Researcher: The target is uncharacterized protein MT1599.1 from Mycobacterium tuberculosis: MGRHGSRWSRPPCFRVLRLWTYAHRCDLGHTDPLSRRTEMTTTERPTTMCEAFQRTAVMDPDAVALRTPGGNQTMTWRDYAAQVRRVAAGLAGLGVRRGDTVSLMMANRIEFYPLDVGAQHVGATSFSVYNTLPAEQLTYVFDNAGTKVVICEQQYVDRVRASGVPIEHIVCVDGAPPARSR

The starting design is an 85-residue minibinder: MVKRTVEHGGYTYVVRVFAIGKKKAYVIRVLVLDEDDRLVNFITLFFRMPNPDENTPDDIAQQVVDQIPDIDFVDDEVILKIKER

Co-folded model of the target and the binder:
Amino acid sequence: MGRHGSRWSRPPCFRVLRLWTYAHRCDLGHTDPLSRRTEMTTTERPTTMCEAFQRTAVMDPDAVALRTPGGNQTMTWRDYAAQVRRVAAGLAGLGVRRGDTVSLMMANRIEFYPLDVGAQHVGATSFSVYNTLPAEQLTYVFDNAGTKVVICEQQYVDRVRASGVPIEHIVCVDGAPPARSR
Amino acid sequence: MVKRTVEHGGYTYVVRVFAIGKKKAYVIRVLVLDEDDRLVNFITLFFRMPNPDENTPDDIAQQVVDQIPDIDFVDDEVILKIKER
């Protein structure tokens, strides 16, 4: 009886994850005479996050793209795209290139999405880690992922350093765009 | 890198699985598109598999695909379960 499923629930391995969902309000009820954009969408269906993002931001720049629970913060596709461009430029300025890995360690907040999507726009693979992971578990995650850059809130910087992994850059976010927090 | 596209419940799901780092770590990305191919949501999971020759990206992608009918990717927390063989 070697394989009873407990193996994939081991602490350093993420078996079940995740959830950063904000309601995207795709209110298209005021799309004028064209009831659908079928002709464009059938020839240009996106298959990557960046393709889908850019397509949507062009189609609906003033629509709400991100909304916090309770509705206290919103971001339009136009503002979202602007933030993504700023993040991508900042990461590129730090030497992040296609194939690099960027880890995000921060609360579930609206600023997470431009950071995540911005990293993808430089060609990096981005993912988040639980902000509650102790340093030894961070060591495991960063080492296995080959993380080049960590983007995190100020309160997590010391724990990221304590992981002992040679992270090239730790980008601190204190409610400001990451390009300013370098 | 493995990609699967599935339509269900009026949404299109583009599932991608790639190895990163030393090939013991994987990222799963699920892209959720509406009927007009607008981005509704995306989900990213990171996990590590100790037995890569028994747990291929294709197997992981199929496990995600098999769960799509049982998960509300739009209005609820998304919990995906990946079984290690």

Where do they meet?

Modeller: The binder's strands cover hydrophobic target residues such as M49, V117 and F127, while salt bridges reach the target's R45, D60 and D143. All structures and binding effects here come from computation, not measurement.

Researcher: Start with L31I/P50K. L31, on the binder's strand 3, touches target T48, M49 and A52; loop residue P50 has no lasting contact. Is this a poorer binder than the start?

Modeller: No, it is predicted to be equivalent, so the start remains the incumbent, our best design so far. I31 keeps target T48 and M49 but loses A52, and K50 finds no partner.

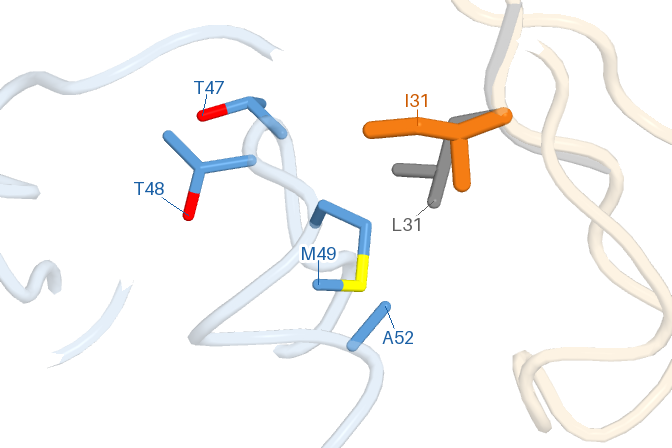
L31I beside target T47, T48, M49 and A52, with the old side chain gray, the new orange and the target blue. Only one of the repeated predictions is pictured each time, with dashes for its possible hydrogen bonds; the description keeps to bonds found in a majority of the models.

Researcher: Next is T5I/L31I/F42Y/F47E. On strand 4, F42 meets target M49, Y113, D116 and V117, and F47 grazes target F14; T5, on strand 1, is unengaged. Might this bind more poorly?

Modeller: No; it is expected to bind better and becomes the incumbent. Y42 keeps the ring's neighbours and adds a hydrogen bond to target D116. I5 brushes target R45 and T47, I31 rests on target M49, and E47 is free. Tyrosine's hydroxyl plausibly suits a carboxylate amid hydrophobic residues, but no single change can take the credit.

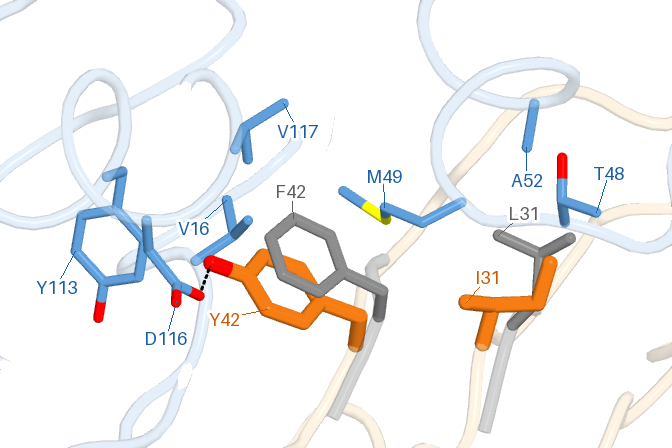
F42Y and L31I near target M49, Y113, D116 and V117.

Researcher: Consider R29S/R38N. R29, on strand 3, touches target Q120 and hydrogen-bonds to the target's S126 backbone; loop residue R38 lies against target T56 and M59 and pairs with D60. Does this raise, lower or preserve binding?

Modeller: It lowers predicted binding, so both arginines stay. S29 loses contact, and N38 moves to target A23 through C26 and R55. Shorter, neutral side chains probably cannot replace arginine's reach and charge, though either change could be responsible.

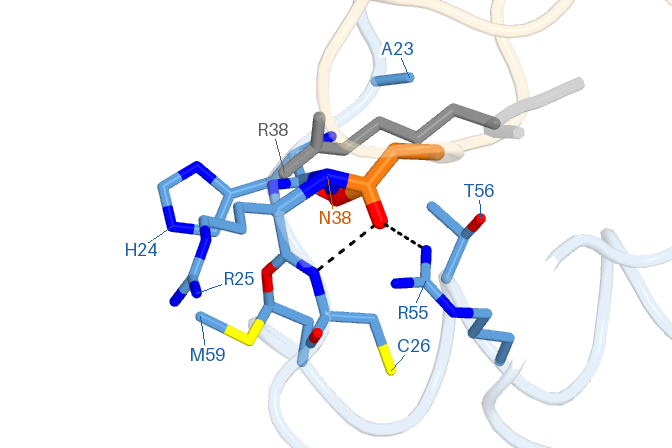
R38N with target H24, C26, R55, T56 and M59.

Researcher: Does I79E, at a loop position with no steady partner, strengthen binding?

Modeller: No, modelled binding stays about the same, and I79 remains. E79 forms a salt bridge with target R15, perhaps too exposed to water to add much.

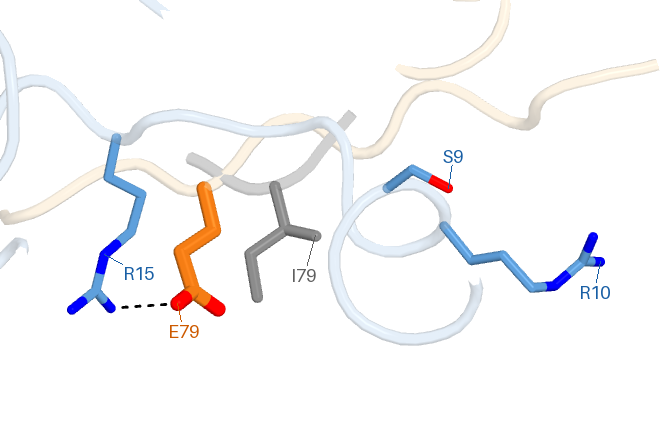
I79E near target S9, R10 and R15.

Researcher: I need a binder at least as good as the incumbent. Does R48I, replacing a strand 4 arginine that touches target Y140, clear that bar?

Modeller: Yes, it is predicted to surpass it slightly, and takes over. I48 contacts target Y140 and N144, suggesting that a compact hydrophobic side chain fits here. Binder K22 also gains a salt bridge to target D143 as the pose shifts.

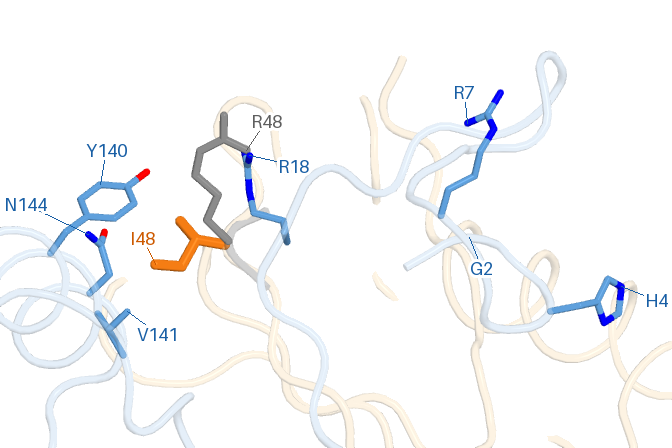
R48I beside target Y140, V141 and N144.

Researcher: P50K/I79E combines two loop changes where the incumbent makes no regular contact. Is it a weaker or stronger partner?

Modeller: Slightly stronger in the predictions, and both are carried forward. Neither new residue holds the target, so the contacts do not explain the gain.

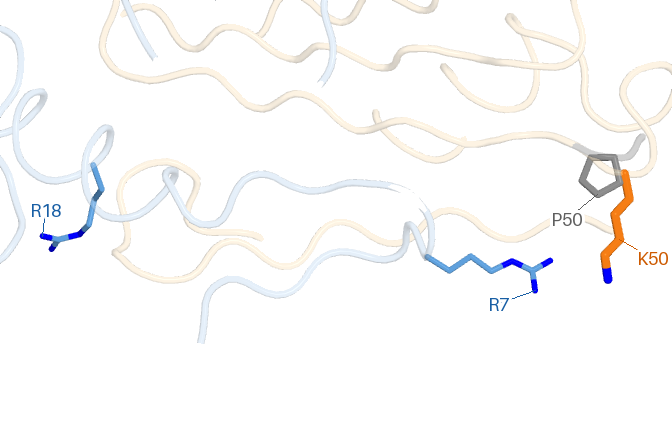
P50K with target R7 and R18.

Researcher: Now V14L/V40H/F46I/E47N. V14, on strand 2, touches target T47. On strand 4, V40 meets target T21, F46 nestles among target W8, F127, V141 and A145, and E47 skims target S6 through W8. Is this a poorer binder?

Modeller: No, it is computed to be equivalent, and is set aside. L14 keeps target T47, H40 hydrogen-bonds to target W20, and N47 to the target's G5 backbone, while I46 touches only target C13 and F127. Gains and losses may cancel.

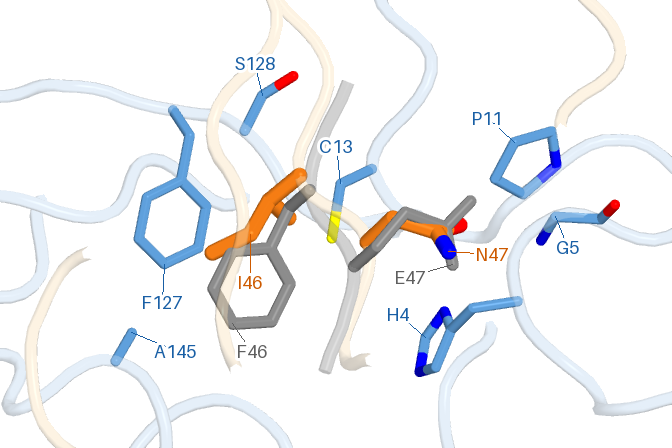
F46I and E47N near target H4, G5, C13 and F127.

Researcher: N41A/I43L/T44S/F46L also alters strand 4. N41 grazes target L17 and R18, I43 grazes target R10, and T44, like F46, touches target F127. Might binding suffer?

Modeller: No; similar binding is expected, and the incumbent stands. A41 remains marginal, L43 meets target F14 and V16, S44 bonds backbone to backbone with target R15, and L46 retains target F127. This strand seems to accommodate several arrangements.

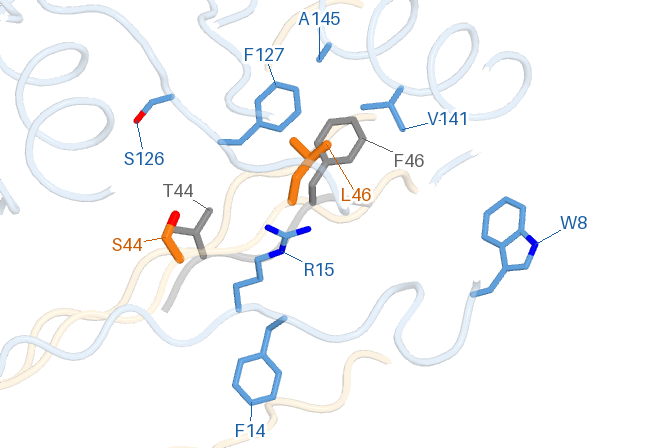
F46L and T44S with target F14, R15 and F127.

Researcher: Consider D36T/T44R. Loop residue D36 hydrogen-bonds through its backbone to target R55, and T44 sits against target F127. Does binding rise, fall or hold?

Modeller: Predicted binding holds, and neither change is kept. T36 preserves the bond, which needs no particular side chain. R44 leaves target F127 for F112, Y113 and a salt bridge with D116, possibly an even trade.

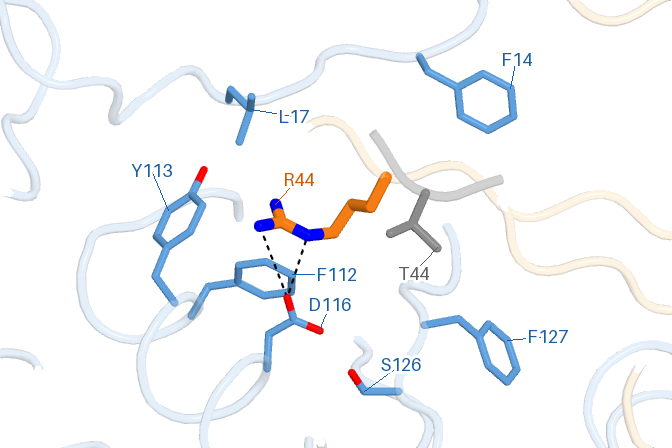
T44R among target F112, Y113, D116 and F127.

Researcher: Does V14Y, enlarging the valine against target T47, strengthen binding?

Modeller: No, computed binding barely moves, so valine stays. Y14 meets target R45 instead, while binder E7 and T12 lose their hold on that arginine, which may offset the new contact.

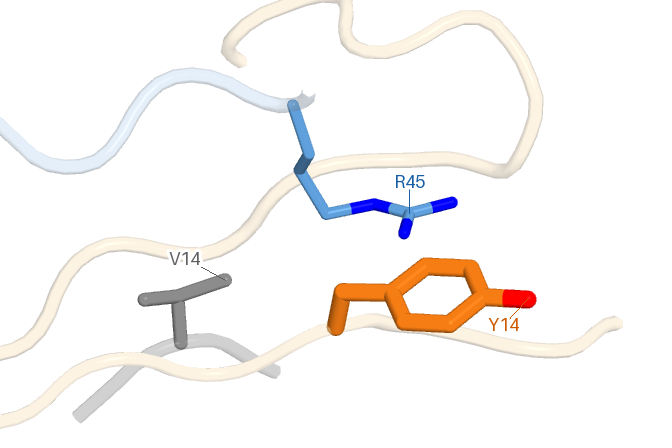
V14Y beside target R45.

Researcher: Does V14I/I31L/N41H/V78I at least equal the incumbent? V14 touches target T47, I31 target T48 and M49; N41 is peripheral and loop residue V78 unengaged.

Modeller: Yes, it is predicted to match it, without replacing it. I14 and L31 keep the same partners, as conservative swaps often do. H41 and I78 both reach target R15 and its neighbours, with no evident net benefit.

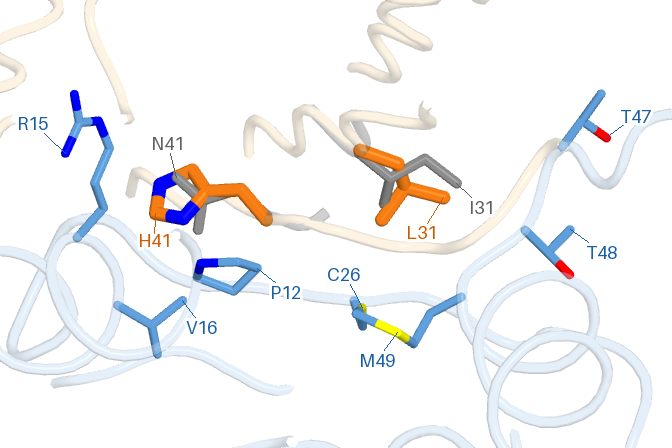
I31L and N41H with target P12, R15, V16, T48 and M49.

Researcher: In I5T/E77D, the old I5 just brushes target T47, and loop residue E77 has no partner. Weaker or stronger?

Modeller: Apparently neither, by the predictions, so the incumbent stays. T5 loses contact and D77 touches target R10; both positions look peripheral.

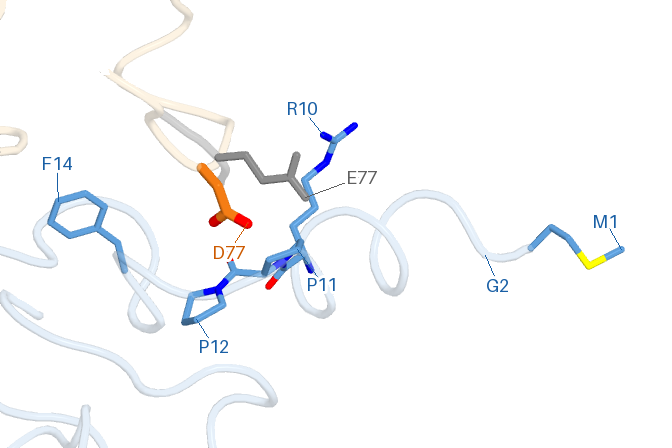
E77D near target R10, P11 and P12.

Researcher: F46L alone removes the ring lying against target W8, F127, V141 and A145. Is that a poorer binder?

Modeller: No, it is modelled as equivalent, and F46 is retained. L46 contacts target F14 and F127, suggesting that a nonaromatic hydrophobic side chain suffices.

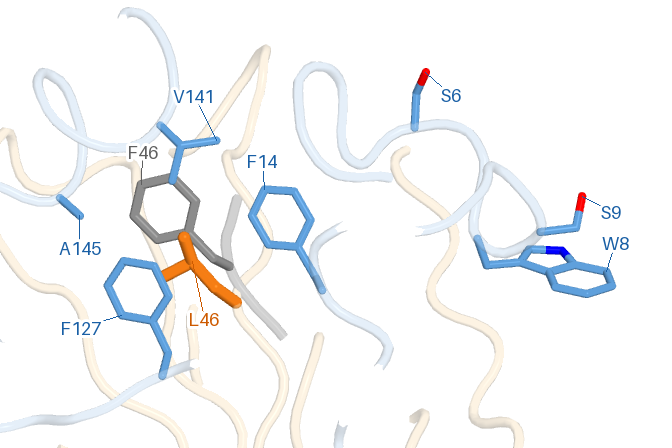
F46L among target W8, F14, F127, V141 and A145.

Researcher: Take T44S/E47Y/V74D/V78I. T44 touches target F127, E47 skims the target's N-terminal region, and both loop valines are free. Might it bind more poorly?

Modeller: No; binding is expected to be similar, and nothing is carried forward. S44 meets target W20, Y47 has no partner, D74 forms backbone hydrogen bonds with target S9, R10 and R15, and I78 touches target R15. Extra contacts in that region again seem to bring little.

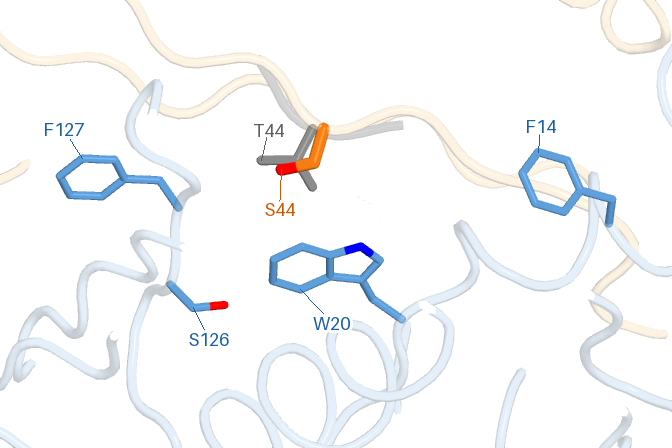
T44S with target F14, W20, S126 and F127.

Researcher: Consider L33F, on strand 3, where leucine lies against target R45 and P46. Does it raise, lower or preserve binding?

Modeller: It preserves predicted binding; leucine stays. F33 touches target P46 and A52, but binder R38 loses its salt bridge to target D60, so the larger ring may merely redistribute contacts.

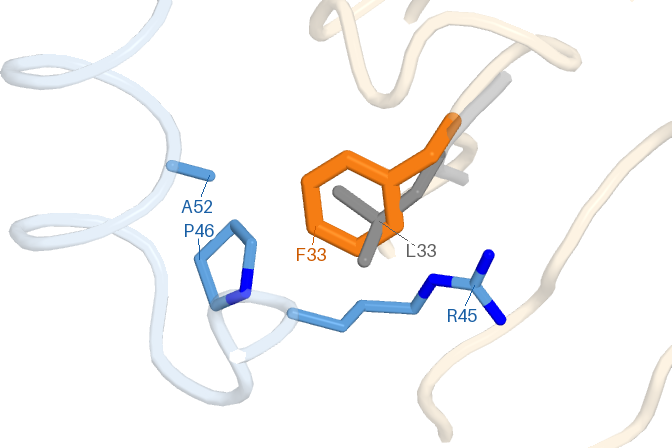
L33F beside target R45, P46 and A52.

Researcher: Does V74D alone, at that unengaged loop position, strengthen binding?

Modeller: No, modelled binding is about level, so it is dropped. D74 gains a backbone hydrogen bond with target R15 and a salt bridge with target R18, perhaps only repaying the cost of shedding water.

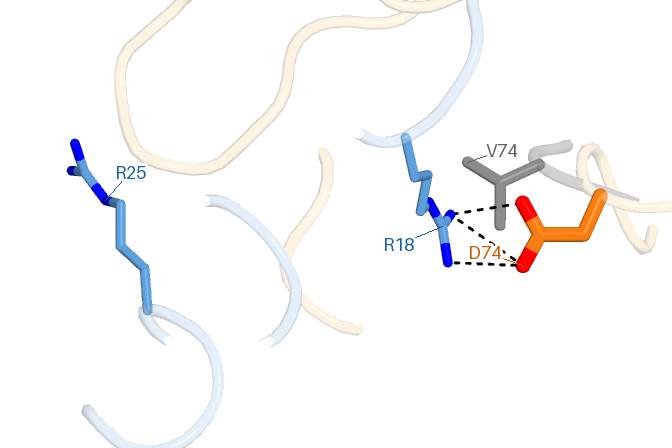
V74D near target R18 and R25.

Researcher: I48V trims the side chain touching target Y140, V141 and N144. Does it meet the incumbent's standard?

Modeller: Yes, it matches it in the predictions, though isoleucine stays. V48 exchanges target V141 for W8 and keeps Y140 and N144, which may be enough.

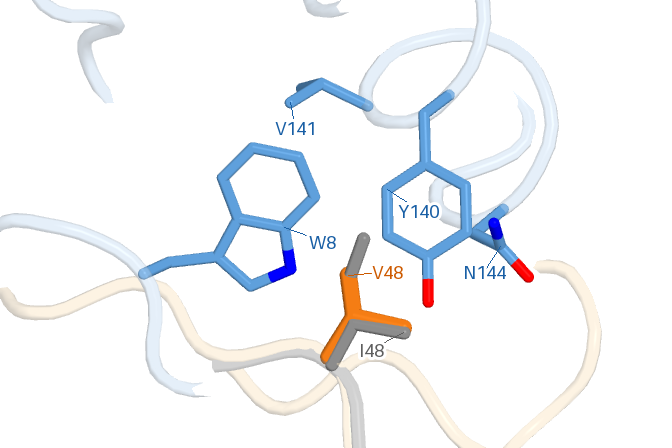
I48V with target W8, Y140, V141 and N144.

Researcher: What about K3S/T12E/A25H/E79Y? K3, on strand 1, hydrogen-bonds to target T47; T12, on strand 2, touches target R45; A25, on strand 3, meets target N144 and A145; E79 is free. Weaker or stronger?

Modeller: Neither, as computed, so the incumbent holds. E12 forms a salt bridge with target R45, H25 hydrogen-bonds to target N144, and Y79 touches target L17. However, S3 disengages and binder K22 loses its bridge to target D143, possibly balancing those gains.

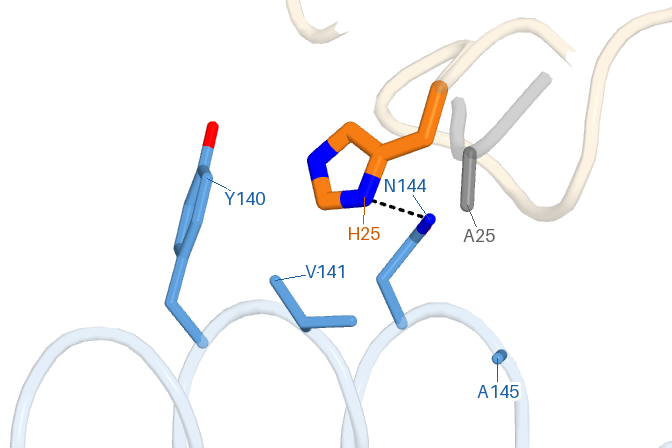
A25H beside target Y140, V141, N144 and A145.

Researcher: Which design comes out best?

Modeller: The one carrying T5I/L31I/F42Y/F47E/R48I/P50K/I79E, predicted to bind far better than the start: MVKRIVEHGGYTYVVRVFAIGKKKAYVIRVIVLDEDDRLVNYITLFEIMKNPDENTPDDIAQQVVDQIPDIDFVDDEVELKIKER

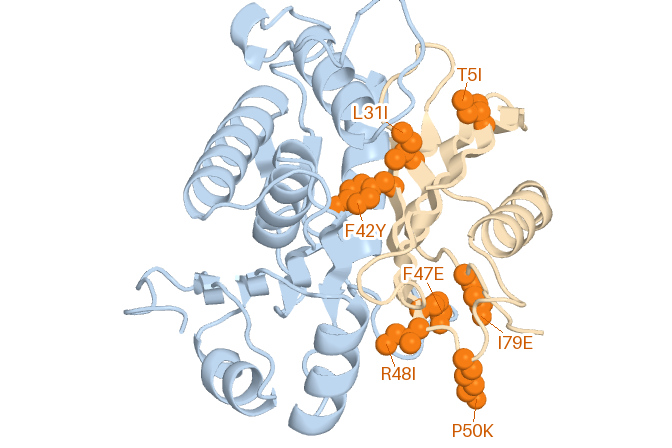
The final complex, with the target pale blue, the binder pale orange and side chains that differ from the start as orange spheres.

Researcher: What does this target want from a binder?

Modeller: The predictions favor a hydrophobic face supported by well-placed polar groups. Binder Y42 lies among target M49, Y113 and V117 while hydrogen-bonding to D116, though its benefit is seen only alongside other changes. Binder I20, V27 and F46 cover target F127, and binder I31 and L39 cover target M49. Leucine also serves at binder positions 31 and 46, while position 48 favors isoleucine or valine slightly over arginine.

Around that face, the favored design pairs binder E7 and D37 with target R45, binder K22 with target D143, and binder R38 with target D60, while binder R29 reaches target Q120 and S126. Avoid replacing R29 and R38 together with short, neutral residues. Extra bulk at binder positions 14 or 33 brings no predicted gain, nor do added salt bridges to target R15 or R18, so a new contact alone is no reason to keep a change.